# Fitting a minibinder to ribosomal protein eL30

Let's begin with a tryptophan. It sits on a helix of our target, the large ribosomal subunit protein eL30 from the Asgard group, near a loop that presents proline, phenylalanine and methionine in a row.

Here is the target: MSLNQPIASAVSTGECKIGVKSSIDAIKTGKAKLVVIAANCPTDELEDIEQYAKLANIKVQKFEGTSWDLGEVVGKPFMVSAIAVIKPGDSKILKMV

And here is our starting binder, with 63 residues and three helices: MSPRLERFLRGLARRVRREAAKGEKTPEEIVADFRAALKLIDSPREARESRRAVDILAEILAQ

Backbone model:
Amino acid sequence: MSLNQPIASAVSTGECKIGVKSSIDAIKTGKAKLVVIAANCPTDELEDIEQYAKLANIKVQKFEGTSWDLGEVVGKPFMVSAIAVIKPGDSKILKMV
Amino acid sequence: MSPRLERFLRGLARRVRREAAKGEKTPEEIVADFRAALKLIDSPREARESRRAVDILAEILAQ
Repeated sequence: MSLNQPIASAVSTGECKIGVKSSIDAIKTGKAKLVVIAANCPTDELEDIEQYAKLANIKVQKFEGTSWDLGEVVGKPFMVSAIAVIKPGDSKILKMV
Repeated sequence: MSPRLERFLRGLARRVRREAAKGEKTPEEIVADFRAALKLIDSPREARESRRAVDILAEILAQ
């Protein structure tokens, strides 16, 4: 089962931060519940997120698509490498990871 | 530009035209909103690639 719809739902009905820097900030401030990472996220950015997430006991979920696929999921013409889920809203994403 | 990105942007152009048909914003104003949102992208690499995608979207909409 694809994570596309749960991600889109979390962004539209919940509260999410989009972008690597914004996701790290959400981890550091204790707001993030989950971070979703695109398959082509650069290694240095991925390692940074994993380090902060490990310290905070936050799961890093790999998305089975590129940063452009994540942009498409959220309906923007943007390259999106990371999304931090703060509030899932109507999404079941936190139960599926 | 990859064929997959082109398909995505042409599909998004169709959605932009449908939204503009509601009469609240023109396609140009919707693109301007996307350009304004580019300022929120905090990675230089992602910002450059996203700006290129918005430019291509604008070109498709001008056809």

That tryptophan is the target's Trp68, and the loop carries its Pro77, Phe78 and Met79. Every mutation is in the binder, and each variant is built on the best design so far, which gives way only to something predicted to be better. All the structures, and all the gains, losses and ties, are computed rather than measured.

## The binder's loop and third helix

We start with Phe34→Met and Asp42→Gln. Phe34, in helix 2, rests on target Pro77, while Asp42, in the following loop, touches target Lys21 and hydrogen-bonds to the backbone of target Ser22. So, this variant versus the starting design: it is predicted to bind more weakly. No reliable pose emerges, and either mutation could be responsible.

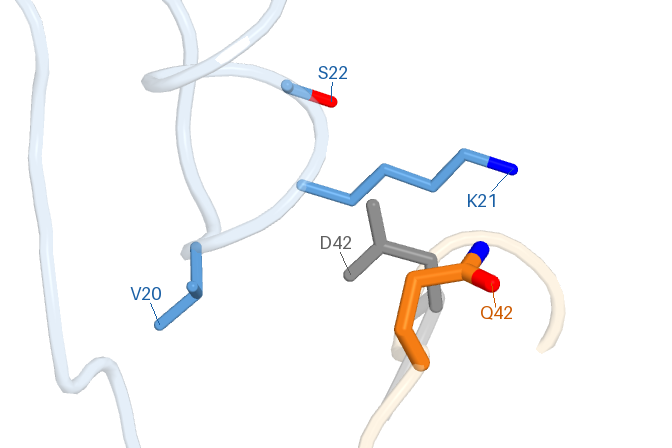
Asp42→Gln beside target Val20, Lys21 and Ser22, with the old side chain gray, the new one orange and the target's residues blue. Each close-up shows one of several predicted models, with close polar atoms joined by dashes; the description keeps to bonds found in a majority of the models.

Now take Asp42→Trp with Ser50→Phe. Asp42 again gives up its place by target Lys21 and Ser22; Ser50, in helix 3, lies against target Phe78 and hydrogen-bonds to the backbone of target Met79. What this pair produces is much weaker predicted binding. The binder cannot be placed with confidence, perhaps because large rings don't fit where small polar groups approach the target's backbone.

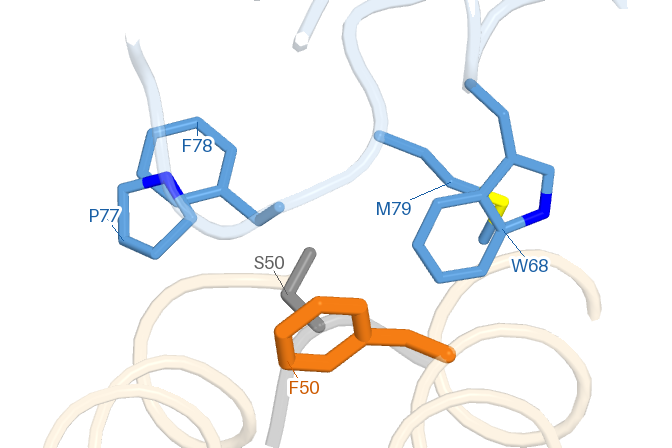
Ser50→Phe among target Trp68, Pro77, Phe78 and Met79.

Next, Asp42→Asn alters the same loop contact, and Glu46→Arg replaces a helix 3 residue that touches target Met79 and hydrogen-bonds to target Ser81. This variant is modelled as a far worse binder than the start. Its pose is uncertain, but losing both negative charges and adding a positive one may be unwelcome near target Lys21.

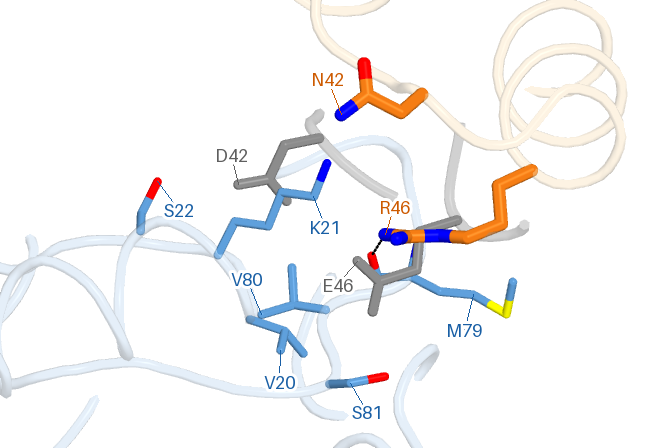
Glu46→Arg and Asp42→Asn, with target Lys21, Ser22, Met79 and Ser81.

## The first helix and the tryptophan

Over in helix 1, we have Arg4→Ser and Leu5→Val. Arg4 forms a salt bridge with target Asp69, and Leu5 leans on target Trp68. What happens to predicted binding is that it goes up sharply, so we carry both mutations forward.

Ser4 now touches target Thr66 and Trp68, and Val5 stays on the tryptophan. The binder's Arg7 takes over the salt bridge, while its Phe8 leaves target Glu72 and gains target Trp68 and Phe78. Shorter side chains may let the helix settle better, though this variant alone can't tell us which matters.

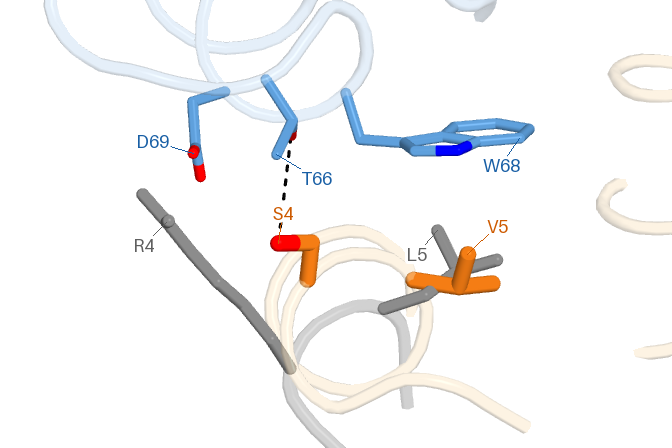
Arg4→Ser and Leu5→Val near target Thr66, Trp68 and Asp69, with the old binder laid onto the new pose.

## Polar contacts and their neighbours

Consider Asp42→Pro with Glu49→Asp. Asp42 now hydrogen-bonds with target Lys21 and Ser22, and Glu49, in helix 3, lies across target Trp68 and Met79. Against the best design so far, this variant is expected to bind much more weakly. There is no dependable structure, but proline lacks aspartate's hydrogen-bonding side chain, and Asp49 may fall short of the tryptophan.

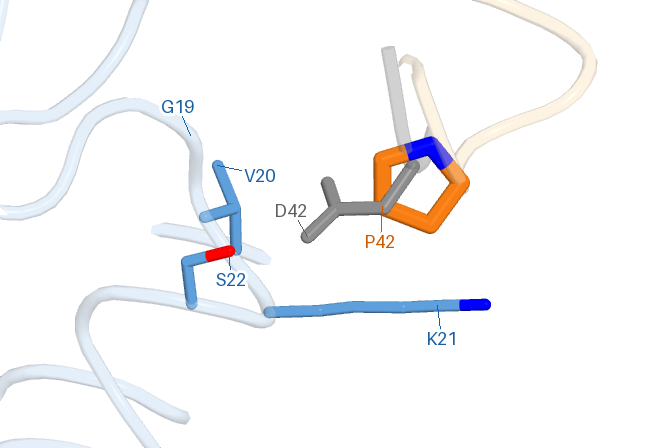
Asp42→Pro, laid onto the earlier pose, beside target Gly19 through Ser22.

Now come Arg7→Lys, Arg15→Glu and Arg45→Lys. In helix 1, Arg7 pairs with target Asp69, and Arg15 hydrogen-bonds to the backbone of target Gly75. In helix 3, Arg45 pairs with target Glu45 and also contacts target Pro42 and Ser81. What these mutations produce is far weaker computed binding, with no settled pose. Lysine keeps the charge but not arginine's hydrogen-bonding geometry, and glutamate cannot donate to a backbone carbonyl, so any of them could contribute.

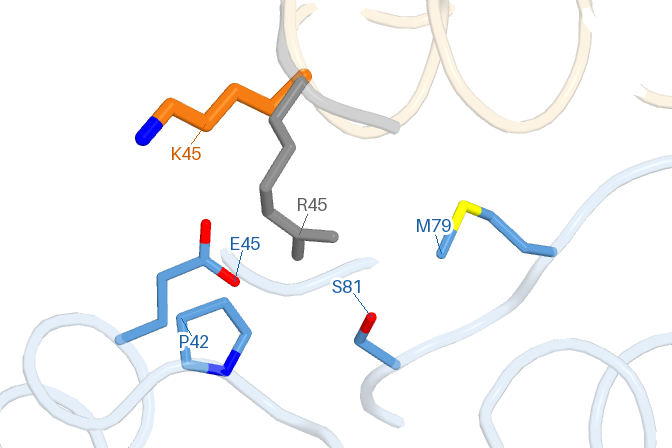
Arg45→Lys, laid onto the earlier pose, near target Pro42, Glu45, Met79 and Ser81.

What about Val5→Glu, Arg45→Ile and Ser50→Tyr? The old residues meet the target at Trp68, at Glu45, and at Phe78 and Met79, respectively. This variant is predicted to be a far worse binder than the best design so far. Without a trustworthy pose we have only suspects: charge against the tryptophan, a missing salt bridge, and another ring crowding binder position 50.

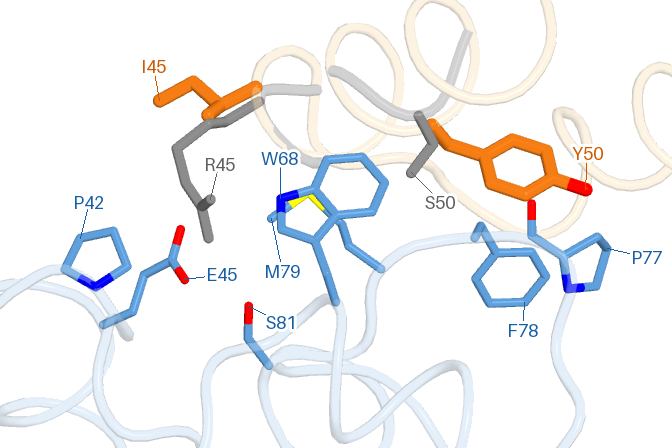
Ser50→Tyr and Arg45→Ile, laid onto the earlier pose, with target Glu45, Phe78 and Met79.

Arg15→Leu and Ala53→Arg replace the hydrogen-bond partner of target Gly75 and a small helix 3 residue against target Trp68. What happens to modelled binding is that it drops steeply. The arrangement is unresolved, although leucine's side chain cannot keep that bond, and arginine may not fit alanine's space.

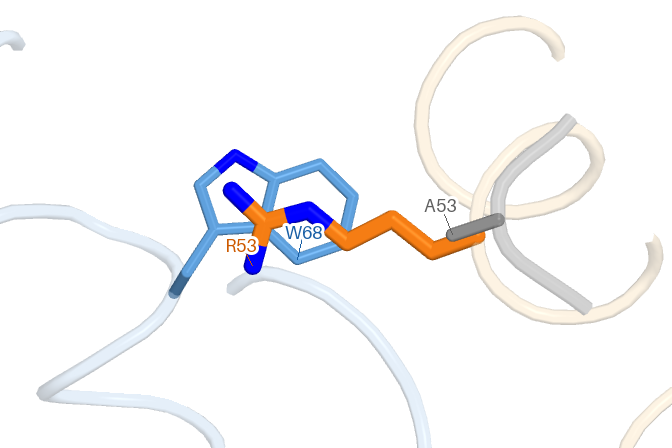
Ala53→Arg, laid onto the earlier pose, beside target Trp68.

## Across the hydrophobic patch

Next we combine Val5→Leu, Arg7→Glu and Glu49→Lys. Val5 and Glu49 both touch target Trp68, and Arg7 pairs with target Asp69. So, this variant versus the best design so far: predicted binding is much weaker. Leu5 and Lys49 keep their positions' contacts, but Glu7 finds no steady partner. The binder's Ser4 and Phe8 also leave the tryptophan. Repulsion from target Asp69 could be dislodging helix 1, though that mutation isn't tested alone.

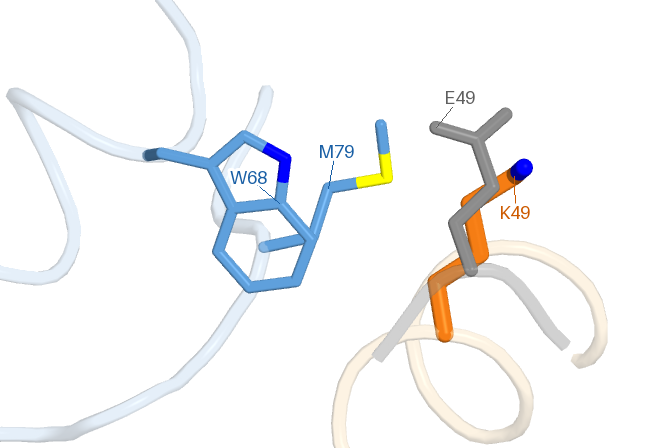
Glu49→Lys against target Trp68 and Met79.

Here is Val5→Asp by itself, at a position resting on target Trp68. What it produces is far weaker predicted binding. No convincing pose remains, and the likely reason is the cost of stripping water from a carboxylate to press it against an aromatic ring.

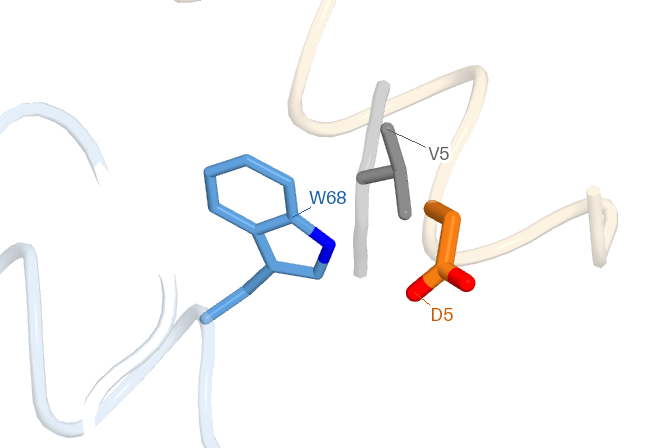
Val5→Asp beside target Trp68.

Now try Phe8→Ile, Leu12→Trp and Glu46→Leu. In helix 1, Phe8 spans target Trp68, Pro77 and Phe78, and Leu12 touches that proline; Glu46 hydrogen-bonds to target Ser81. The variant is computed to be a much poorer binder than the best design so far.

The pose shifts. Ile8 keeps only the tryptophan, Trp12 spreads over target Glu72 and Gly75 through Pro77, and Leu46 merely grazes target Met79. Binder Arg15 gains a salt bridge with target Glu72, while Arg7 loses its own. Apparently the new contacts don't repay the lost ones.

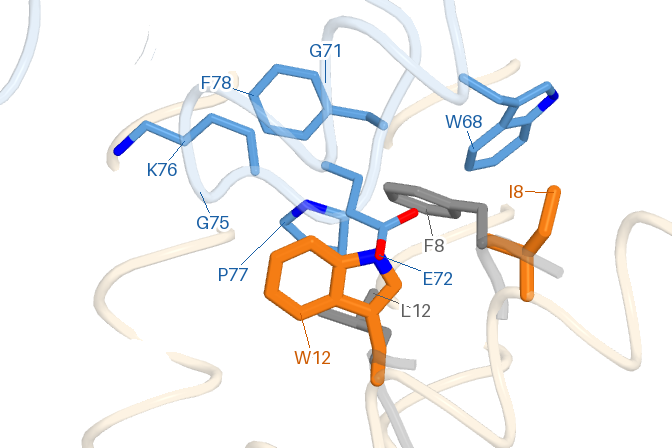
Leu12→Trp and Phe8→Ile, with target Trp68, Glu72 and Gly75 through Phe78.

Ser4→Arg and Phe8→Tyr change the residue beside target Thr66 and the ring spanning target Trp68, Pro77 and Phe78. What happens to expected binding is that it falls a long way. We have no secure pose, but restoring arginine may undo the earlier settling of helix 1, and tyrosine's hydroxyl may suit the nonpolar patch poorly.

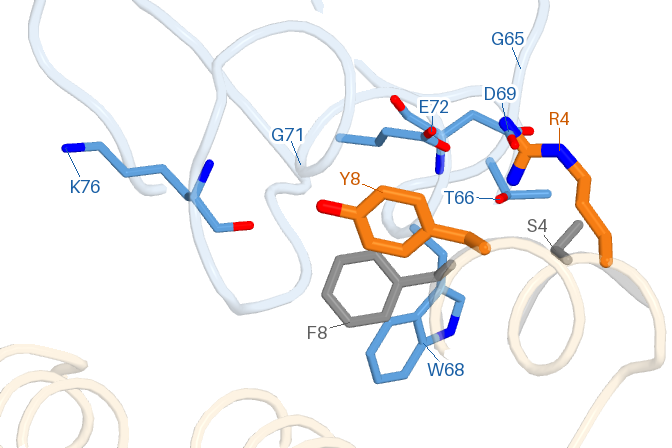
Phe8→Tyr and Ser4→Arg, laid onto the earlier pose, near target Thr66, Trp68, Asp69 and Glu72.

Take Leu12→Glu with Ala37→Leu. Leu12 sits on target Pro77, while Ala37, in helix 2, just brushes target Pro77 and Phe78. Set against the best design so far, this variant is predicted to bind far more weakly. Its placement is unclear; charge against the proline or crowding from Leu37 could explain the loss.

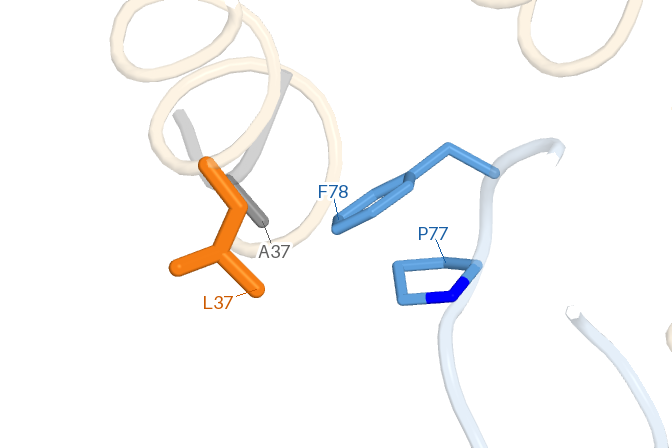
Ala37→Leu, laid onto the earlier pose, beside target Pro77 and Phe78.

Glu49→Tyr, alone, replaces the side chain lying across target Trp68 and Met79. What it produces is much weaker modelled binding, with no reliable pose. My reading is that a flexible chain fits along this surface where a broad, rigid ring does not.

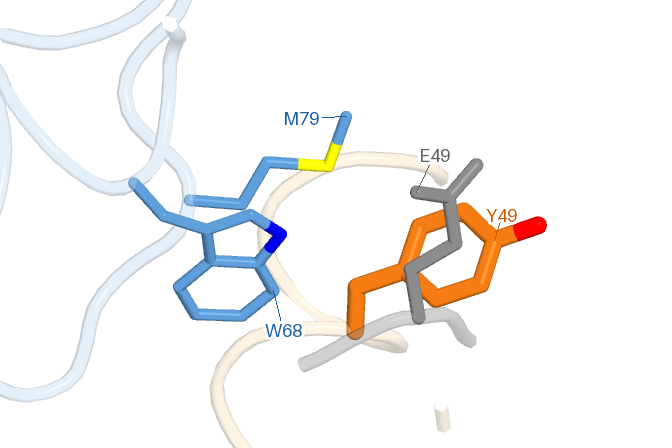
Glu49→Tyr with target Trp68 and Met79.

Now we take Val5→Leu on its own, again at the contact with target Trp68. This variant is predicted to be a better binder than the best design so far, and we keep it. Leu5 holds the same partner, probably covering it more fully, while Ser4 no longer touches that ring. Notice that only Arg4→Ser now separates us from the start, so the earlier gain belongs to that mutation.

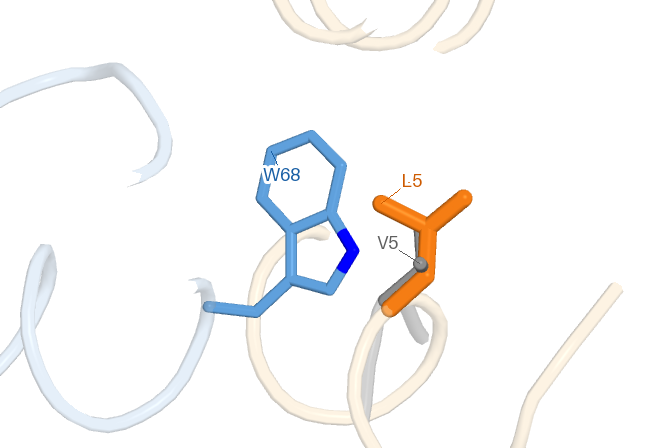
Val5→Leu against target Trp68.

## Around the binder's loop

Our next variant has Ala37→Met, Asp42→Glu and Val54→Leu. Ala37 and, in helix 3, Val54 only skim target Pro77, while Asp42 touches target Lys21 and hydrogen-bonds to target Ser22. What happens to predicted binding is that it stays about where it is, so these mutations aren't kept. Met37 now rests on target Pro77 and Phe78, Glu42 adds a backbone hydrogen bond with target Lys21, and Leu54 remains marginal. Those added contacts don't explain the tie.

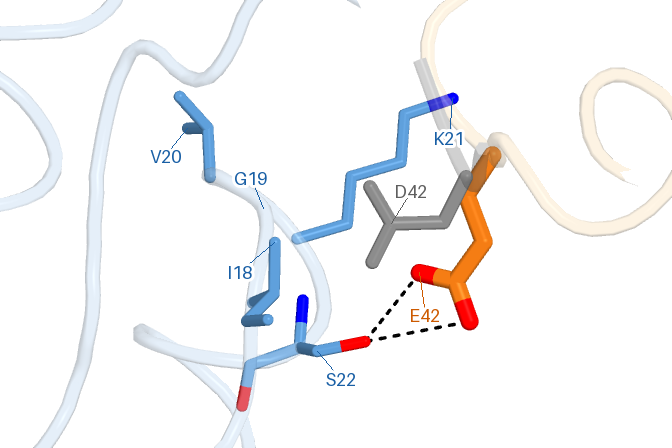
Asp42→Glu beside target Ile18 through Ser22.

Now Asp42→Glu and Val54→Leu come with Ile41→Val, at a loop position touching target Phe78. So, this variant versus the best design so far: it is predicted to bind more tightly, and all three mutations go forward.

Val41 keeps the phenylalanine contact, and Leu54 still hardly reaches the target. Glu42 lies against target Gly19, Lys21 and Ser22, hydrogen-bonding to the backbone of both the lysine and the serine. A smaller neighbour may help the longer acid settle, but this variant also lacks the previous one's Met37, so valine can't take sole credit.

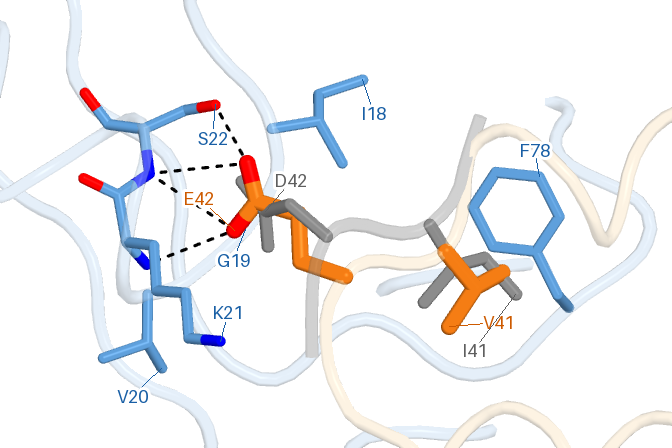
Asp42→Glu and Ile41→Val, with target Gly19, Lys21, Ser22 and Phe78.

Glu42→Leu changes just that residue nestled against target Gly19, Lys21 and Ser22. What it produces is far weaker predicted binding. Leu42 turns to target Phe78, the position's hydrogen bonds disappear, and binder Glu49 leaves target Trp68. This suggests that a greasy contact cannot replace the polar anchor.

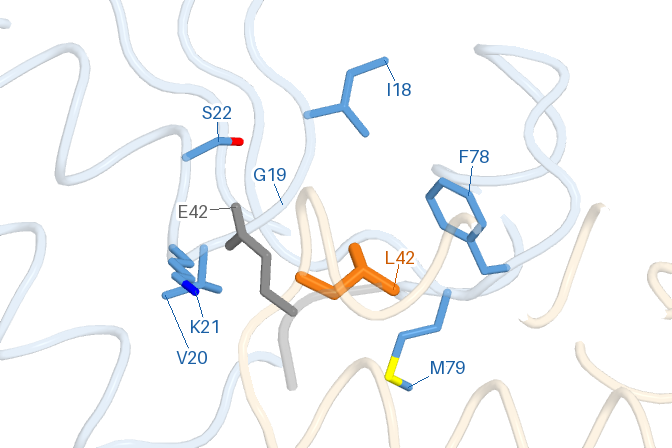
Glu42→Leu near target Gly19, Lys21, Ser22 and Phe78.

## The whole interface

The best design overall carries Arg4→Ser, Ile41→Val, Asp42→Glu and Val54→Leu, and is predicted to bind far better than the start.

Here is its sequence: MSPSLERFLRGLARRVRREAAKGEKTPEEIVADFRAALKLVESPREARESRRALDILAEILAQ

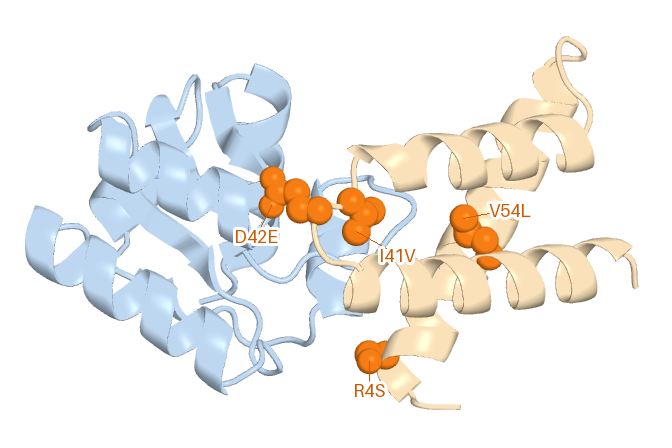
The final complex, with the target pale blue, the binder pale orange and side chains that differ from the start as orange spheres.

So what does this target want? The predictions favor close, nonpolar cover for its Trp68, Pro77 and Phe78. On the binder, that means Phe8 spanning the patch, leucine over valine at position 5, and support from Leu12, Phe34, Leu38 and Val41. They favor serine over arginine at position 4 and, on evidence from combined mutations only, small residues at 50 and 53.

Around that core, they favor an acid at binder position 42, hydrogen-bonding to the target's backbone at Lys21 and Ser22. The best design also keeps the binder's Arg7, Arg15, Arg45 and Glu46, which meet the target's Asp69, Gly75, Glu45 and Ser81, respectively, though none is tested alone.

The clearest things to avoid in the binder are aspartate at position 5, leucine at 42 and tyrosine at 49. In these predictions, extra bulk is no substitute for a side chain that fits its space and matches the chemistry opposite it.